Target: MIP18 family-like domain-containing protein from Chloroflexota.

Target sequence: MEQVKTEDGLREALRAVIDPEIGMNVVELGLIRGIEIEPDRGHIIMIMTTPFCPYAPALLEQSRRTSQEYLGVPTTIEMGLEMWDPSMMEEGAADDWGLF

Starting nanobody, numbered sequentially along the chain: EVQLVESGGGLVQPGGSLRLSCAASGFTFSSGRMAWFRQAPGKEREGVSGIILVIGFAYYADSVKGRFTISSDNAKNTVYLQMNSLRPEDTAVYYCARREPSPSRRTGEEAWDYWGKGTLVTVSS

This is the structural model for those sequences.
Amino acid sequence: MEQVKTEDGLREALRAVIDPEIGMNVVELGLIRGIEIEPDRGHIIMIMTTPFCPYAPALLEQSRRTSQEYLGVPTTIEMGLEMWDPSMMEEGAADDWGLF
Amino acid sequence: EVQLVESGGGLVQPGGSLRLSCAASGFTFSSGRMAWFRQAPGKEREGVSGIILVIGFAYYADSVKGRFTISSDNAKNTVYLQMNSLRPEDTAVYYCARREPSPSRRTGEEAWDYWGKGTLVTVSS
Repeated sequence: MEQVKTEDGLREALRAVIDPEIGMNVVELGLIRGIEIEPDRGHIIMIMTTPFCPYAPALLEQSRRTSQEYLGVPTTIEMGLEMWDPSMMEEGAADDWGLF
Repeated sequence: EVQLVESGGGLVQPGGSLRLSCAASGFTFSSGRMAWFRQAPGKEREGVSGIILVIGFAYYADSVKGRFTISSDNAKNTVYLQMNSLRPEDTAVYYCARREPSPSRRTGEEAWDYWGKGTLVTVSS
């Protein structure tokens, strides 16, 4: 049976991508703001935790490549316009993370 | 070279307050994480509070939430732990620790790259 590619599955794949400044994955940080999956293309909208982050090009490209590997079709990415806020993190993400 | 120097420990009565300081040098202060750990005699070292410097995000162990506050002063390269409503069980050596930015997942004490020598806090009548 052919595996169906889903938004949830894409988010799971993207958990491998770590924001190096924070040490958390881009999904639990809430950086993935939009996902569009079509039969022949994918598109991702992603933000950064700080304005003008010097790691942004590398993090965006890593996220694009990881998404393309999961989807199996040409995938693009763009930086979203939202200002990141800690409330965008997944519920419980900060409770036990890096406590130690 | 990274160096972390704690200060501010001492003897205080239950219900009292202390402010610990950790003077840091040898790295970009706005990067990575800083944290306070503590170790009471005969117990394992445990995390108390941490801060993700780039976003100013603070987090706390359940046992200290509402009583302790972590903060930073970038101009002084210093992290603070304000400890209020102190209890005898807060008696411990308190350590400042530094976690460098890393693209790899890391968990537990092994994720903390640098440690201070500690400062003693005694809470007793």

All structures and binding outcomes described here were computed rather than measured.

## Variant 1: Ile55→Leu + Phe57→Trp

In the binder's CDR2, Ile55 packed against target Ile22 and Trp84, and Phe57 against target Trp97. Mutating both was predicted to strengthen binding, and this variant became the running best.

Leu55 kept the same partners, Trp57 reached target Met89 and Ala94, and binder Arg33 gained a hydrogen bond to the target's Leu99 backbone. Better hydrophobic packing may have contributed, though this comparison could not separate the mutations.

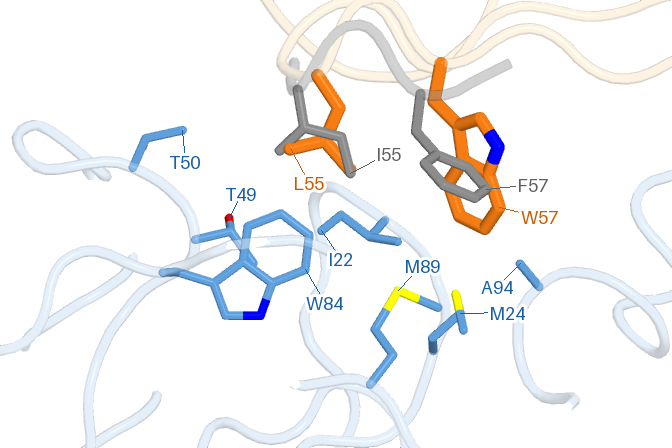
Ile55→Leu + Phe57→Trp near target Ile22, Trp84, Met89 and Ala94, with old side chains gray, new ones orange and target residues blue. These views use one predicted model apiece and draw its polar contacts as dashes; some don't hold up in repeat predictions, and the text doesn't count them.

## Variant 2: Ser102→Pro + Arg105→Val

In CDR3, Ser102 made a backbone hydrogen bond with target Pro20, while Arg105 contacted target Ile18 and formed a salt bridge with Glu28. The pair was expected to reduce affinity sharply.

No reliable binding mode emerged. Proline lacks a backbone NH and restricts loop shape, and valine has no charge, so either could have mattered.

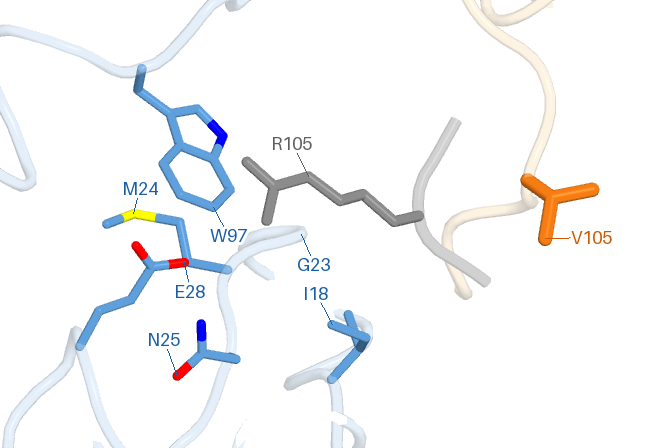
Arg105→Val, overlaid on the earlier pose, near target Ile18 and Glu28.

## Variant 3: Gly32→Glu

Gly32 in CDR1 only grazed target Glu21. Glutamate here was predicted to impair binding.

The model could not place the binder with confidence. Crowding or repulsion between the two acidic side chains was a plausible cause.

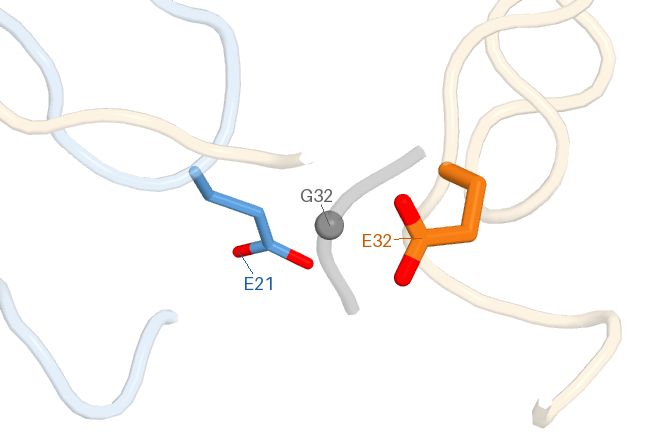
Gly32→Glu beside target Glu21.

## Variant 4: Arg105→Leu

Arg105 lay against target Ile18 and paired with Glu28. With leucine in its place, predicted binding was essentially unchanged, and the mutation was not kept.

Leu105 retained the Ile18 contact without the salt bridge, and binder Arg33 lost its bond to target Leu99. The charge at 105 appeared dispensable in this design.

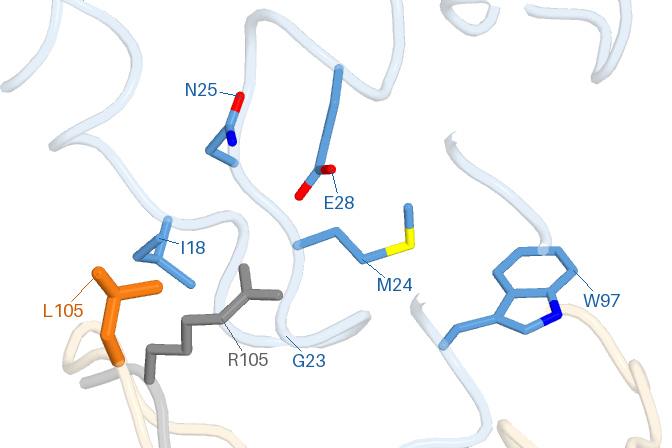
Arg105→Leu near target Ile18 and Glu28.

## Variant 5: Gly50→Met + Thr107→Trp

Gly50 in CDR2 and Thr107 in CDR3 each brushed the target's terminal Phe100. Enlarging both was expected to hurt binding badly.

The resulting complex was uncertain. The added bulk may have left too little room for Phe100.

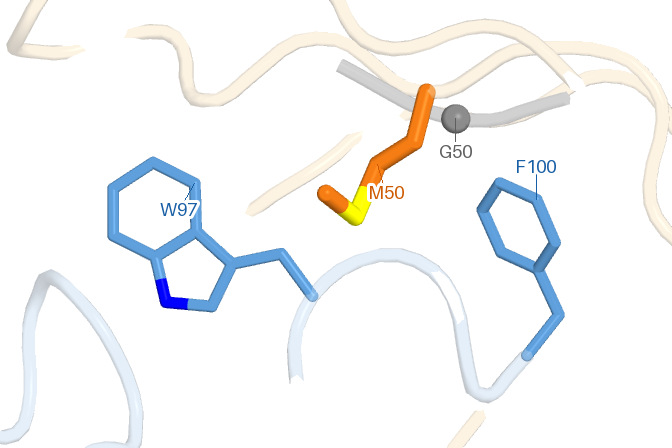
Gly50→Met near target Trp97 and Phe100.

## Variant 6: Arg33→Ile + Trp112→Gly

Arg33 in CDR1 hydrogen-bonded to the backbones of target Ile22 and Leu99, while Trp112 in CDR3 lightly touched target Leu99 and Phe100. These mutations were predicted to weaken binding greatly.

No dependable pose was found. Isoleucine's side chain cannot donate hydrogen bonds, and losing the tryptophan may also have deprived CDR3 of support.

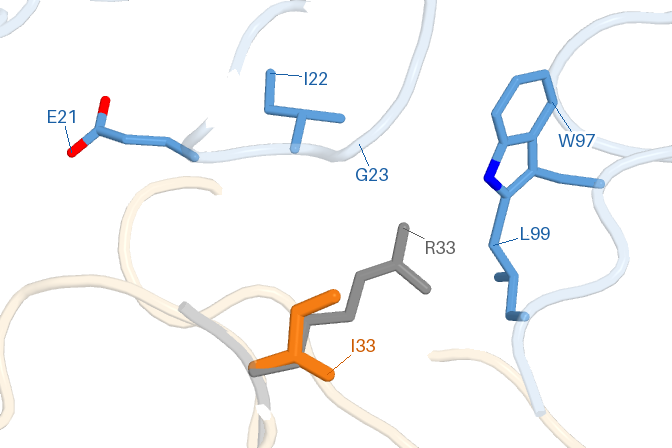
Arg33→Ile, overlaid on the earlier pose, near target Ile22 and Leu99.

## Variant 7: Gly32→Leu + Tyr59→Phe

Gly32 sat at the edge of target Glu21, and Tyr59 in CDR2 rested on target Leu99 and Phe100. Together, the replacements were expected to reduce affinity severely.

The binder's placement became unreliable. Alongside Gly32→Glu, this suggested little room at 32, although the missing tyrosine hydroxyl could also have contributed.

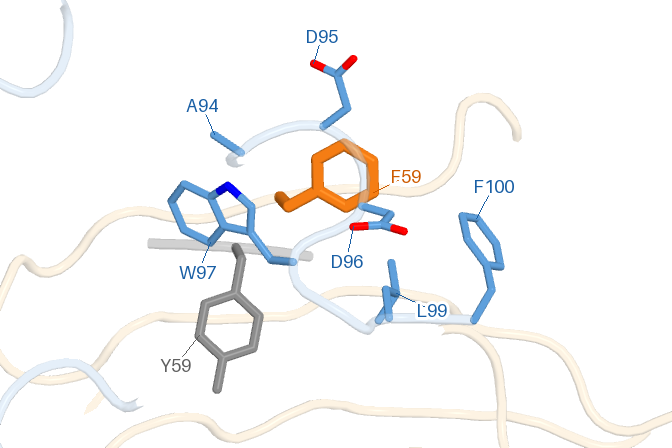
Tyr59→Phe near target Trp97, Leu99 and Phe100.

## Variant 8: Arg33→Ser + Arg105→Ile

Arg33 bonded to the target backbone at Ile22 and Leu99, and Arg105 contacted target Ile18 and Glu28. Replacing both was predicted to impair binding heavily.

The model settled on no convincing arrangement. Since position 105 had tolerated leucine, losing Arg33 was the likelier cause, though branched isoleucine might have fitted differently.

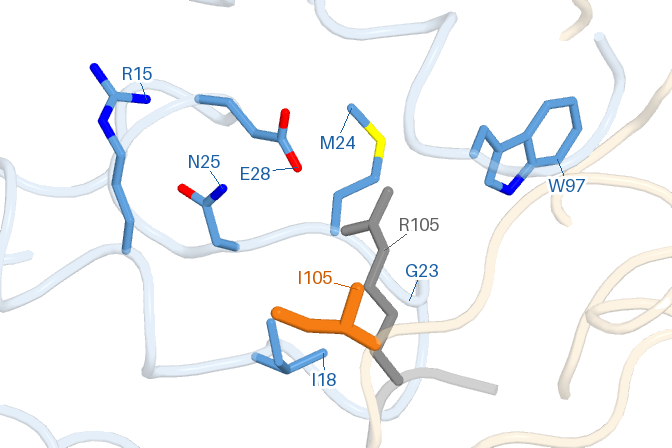
Arg105→Ile near target Ile18 and Glu28.

## Variant 9: Arg105→Met + Gly108→Leu

Arg105 met target Ile18 and Glu28, while Gly108 in CDR3 formed a backbone hydrogen bond with target Phe100. This combination was expected to hurt binding.

Its pose was in doubt. Glycine permits backbone shapes that leucine disfavors, so the mutation at 108 may have distorted the loop.

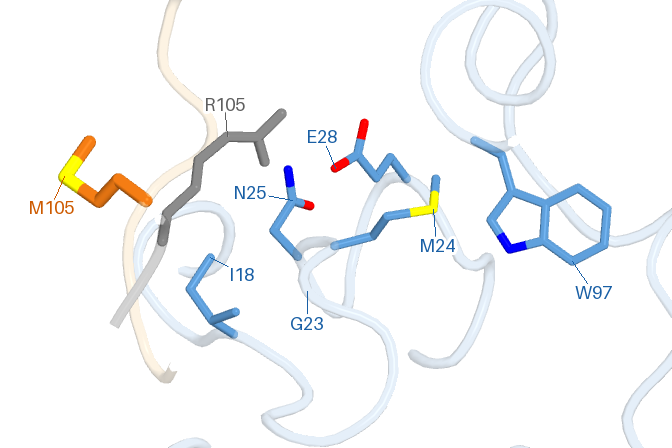
Arg105→Met near target Ile18 and Glu28.

## Variant 10: Thr107→Ala + Gly108→Leu

Thr107 made marginal contact with target Phe100, to which Gly108 was hydrogen-bonded through the backbone. The double mutation was predicted to weaken binding.

Neither new residue held a consistent target contact, and binder Arg33 lost its bond to target Leu99. This again hinted at a need for glycine at 108, without isolating it.

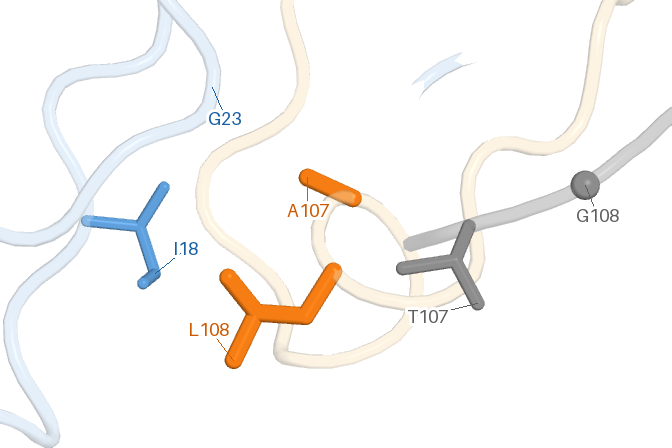
Thr107→Ala + Gly108→Leu near target Ile18 and Gly23, with the old binder overlaid on the new pose.

## Variant 11: Arg105→Gly + Trp112→Tyr

Arg105 engaged target Ile18 and Glu28, and Trp112 skimmed target Leu99 and Phe100. The mutations were expected to leave affinity about the same and were not carried forward.

Gly105 scarcely reached Ile18, but Tyr112 packed against Phe100 and binder Trp57 gained contact with target Trp84. Either the side chain at 105 mattered little, or these aromatic contacts offset its loss.

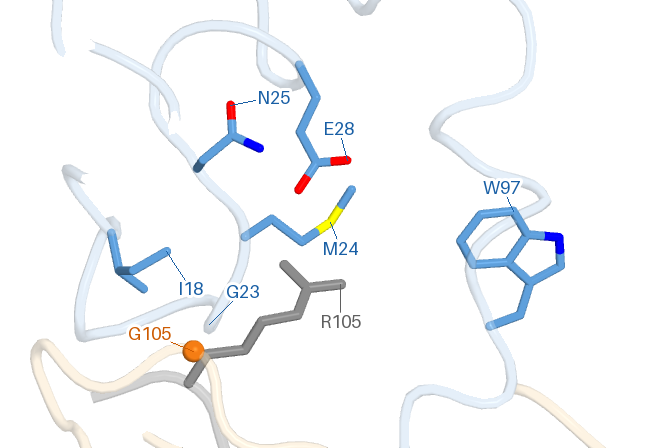
Arg105→Gly near target Ile18 and Glu28.

## Variant 12: Leu55→Ile + Pro103→Asp

Leu55 packed against target Ile22 and Trp84, while Pro103 in CDR3 grazed target Ile18 and Pro20. Predicted affinity fell with this pair.

Ile55 kept both partners, Asp103 only brushed Ile18, and binder Arg33 lost its bond to target Leu99. Altered branching at 55 or a charge beside nonpolar residues could have been responsible.

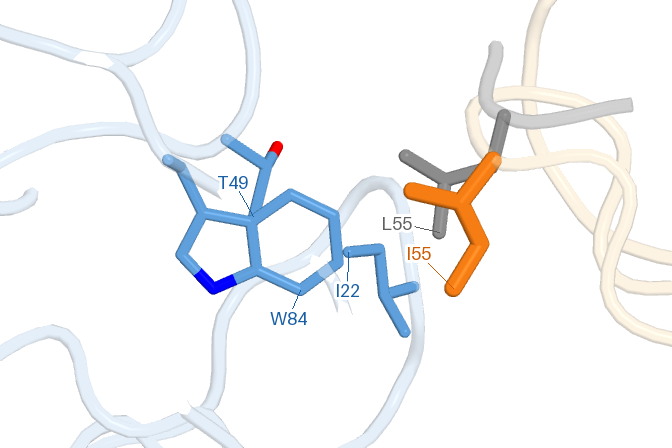
Leu55→Ile near target Ile22 and Trp84.

## Variant 13: Ser30→Arg

Ser30 in CDR1 had no persistent contact with the target. Arginine was predicted to improve binding, making this the running best.

Arg30 formed a salt bridge with target Glu21, hydrogen-bonded to Thr50 and packed against Pro54. The pose shifted: binder Ser31 packed against Glu21, and Gly32 made a backbone hydrogen bond with it. Binder Arg33 exchanged its bonds to target Ile22 and Leu99 for one to the Asp96 backbone, and Ser102 lost its bond to target Pro20. A long, positive side chain probably helped by anchoring CDR1 on the acidic Glu21.

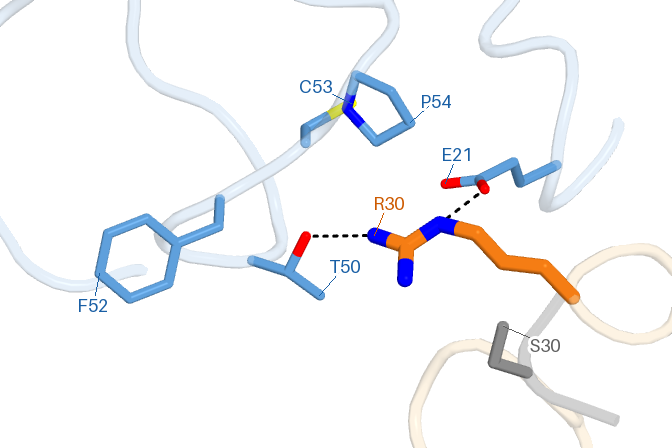
Ser30→Arg near target Glu21, Thr50 and Pro54.

## Variant 14: Tyr59→Trp

Tyr59 now lay against target Gly98 and Phe100 and hydrogen-bonded to the Leu99 backbone. Tryptophan was expected to reduce affinity.

Trp59 added contact with target Trp97 but lacked the hydrogen bond. Despite extra packing elsewhere, binder Arg30 lost its bond to target Thr50, and binder Arg33 and Arg99 lost salt bridges with target Asp96. In this background, the polar losses apparently outweighed the gains.

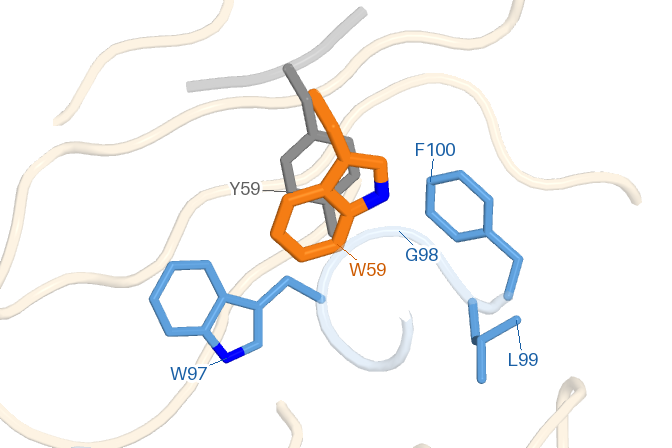
Tyr59→Trp beside target Trp97, Gly98, Leu99 and Phe100.

## Variant 15: Leu55→Ile + Tyr59→Trp

Leu55 contacted target Ile22, Trp84 and Trp97, while Tyr59 engaged target Gly98, Leu99 and Phe100. Changing both was predicted to impair binding.

Ile55 retained only Trp84, and Trp59 only Phe100. Both salt bridges to target Asp96 disappeared again, which, with the reduced packing at these positions, probably explained the decline.

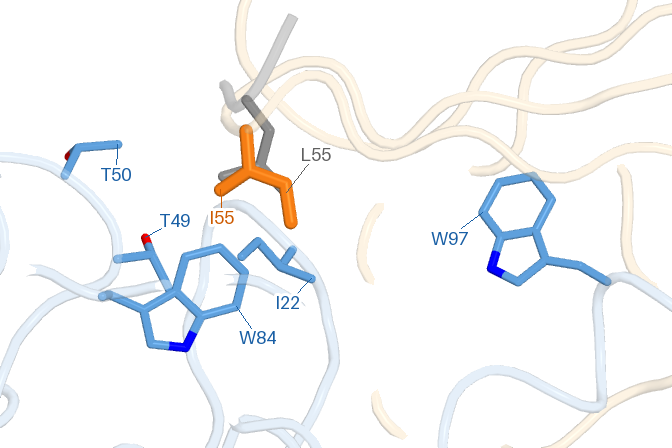
Leu55→Ile near target Ile22, Trp84 and Trp97.

## Variant 16: Arg30→Ser + Val54→Arg

Arg30 engaged target Glu21, Thr50 and Pro54, and Val54 in CDR2 packed against target Glu21 and Ile22. Relocating the arginine was expected to hurt binding.

Arg54 took over the Glu21 salt bridge and touched Thr50 and Pro54, while Ser30 hardly reached Glu21. The pose shifted, binder Ser31 and Gly32 lost their Glu21 contacts, and Arg33 returned to its earlier backbone partners. The salt bridge alone seemed insufficient without the surrounding CDR1 contacts.

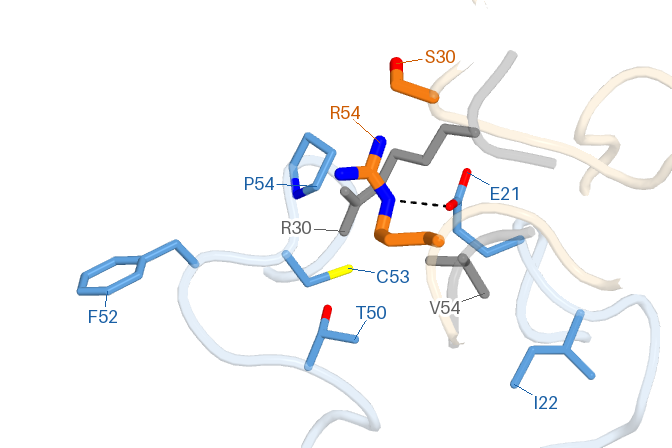
Arg30→Ser + Val54→Arg near target Glu21, Ile22, Thr50 and Pro54.

## Variant 17: Tyr59→Trp + Ser102→Val

Tyr59 packed against target Gly98 and Phe100 and bonded to the Leu99 backbone, while Ser102 just touched target Gly23. This pair was expected to enhance affinity greatly and became the running best.

Trp59 hydrogen-bonded to the Gly98 backbone and packed along Gly98, Leu99 and Phe100, and the salt bridges to target Asp96 survived. Binder Pro101 and Pro103 gained packing against target Ile22 and Ile18, respectively. Since Tyr59→Trp alone had fared worse, Val102 made the difference in that setting. Its faint contact with Gly23 did not explain why, though it may have steadied CDR3.

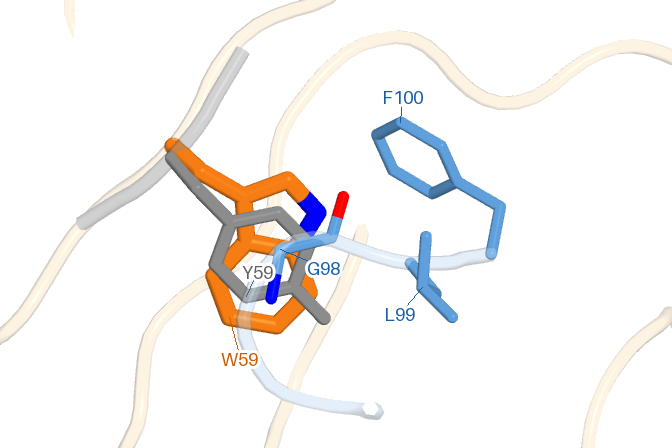
Tyr59→Trp beside target Gly98, Leu99 and Phe100.

## Variant 18: Leu55→Ile

Leu55 sat against target Ile22, Trp84 and Trp97. Its isomer was predicted to weaken binding substantially.

Ile55 kept only Trp84, and the pose shifted. Binder Arg33 lost both interactions with target Asp96, and framework Phe37 moved from target Phe100 to Leu99. Isoleucine branches closer to the backbone and probably fitted this hydrophobic patch less well.

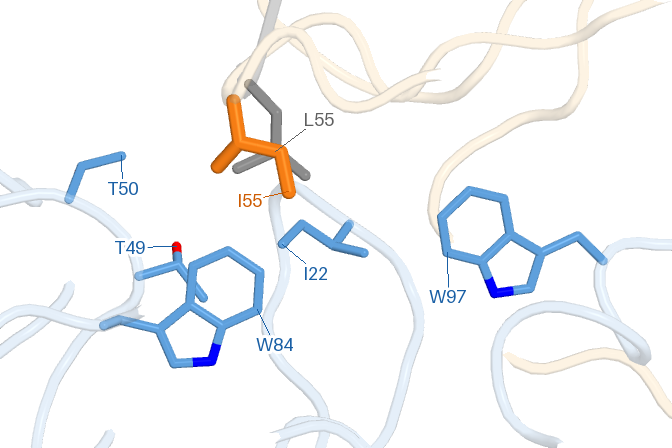
Leu55→Ile near target Ile22, Trp84 and Trp97.

## What the predictions favored

Variant 17 was the overall best, carrying Ser30→Arg + Ile55→Leu + Phe57→Trp + Tyr59→Trp + Ser102→Val. Its interface was modelled confidently, and it was predicted to bind far more strongly than the starting nanobody.

Final sequence: EVQLVESGGGLVQPGGSLRLSCAASGFTFRSGRMAWFRQAPGKEREGVSGIILVLGWAWYADSVKGRFTISSDNAKNTVYLQMNSLRPEDTAVYYCARREPVPSRRTGEEAWDYWGKGTLVTVSS

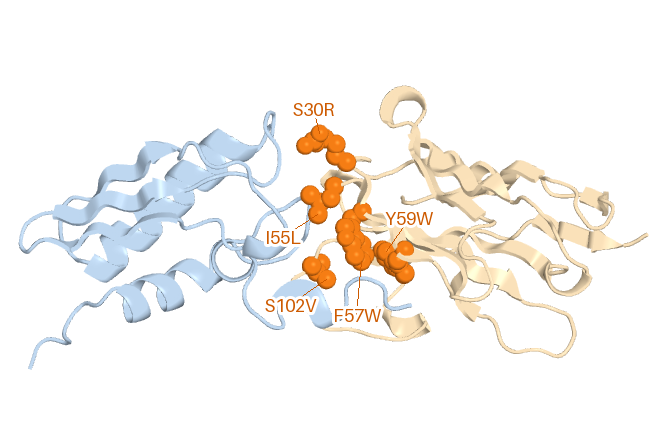
The final complex, with the target pale blue, the binder pale orange and side chains differing from the start shown as orange spheres.

The predictions favored positive side chains facing two acidic target residues: binder Arg30 at Glu21, and binder Arg33 and Arg99 at Asp96. Between them, the target's Ile22, Trp84 and Trp97 suited leucine at binder position 55, with Trp57 also covering Trp97. The target's tail, Gly98 to Phe100, was held by binder Trp59, Phe37 and the Gly108 backbone. Trp59 was favored only together with Val102, which was never tested alone. Position 105 tolerated losing its charge in an earlier design.

The predictions argued against glutamate at 32, isoleucine at 55 and moving the arginine from 30 to 54. Less certainly, because the evidence came from paired mutations, they disfavored replacing Arg33 or Gly108, placing proline at 102, and adding bulk at 50 and 107 beside target Phe100.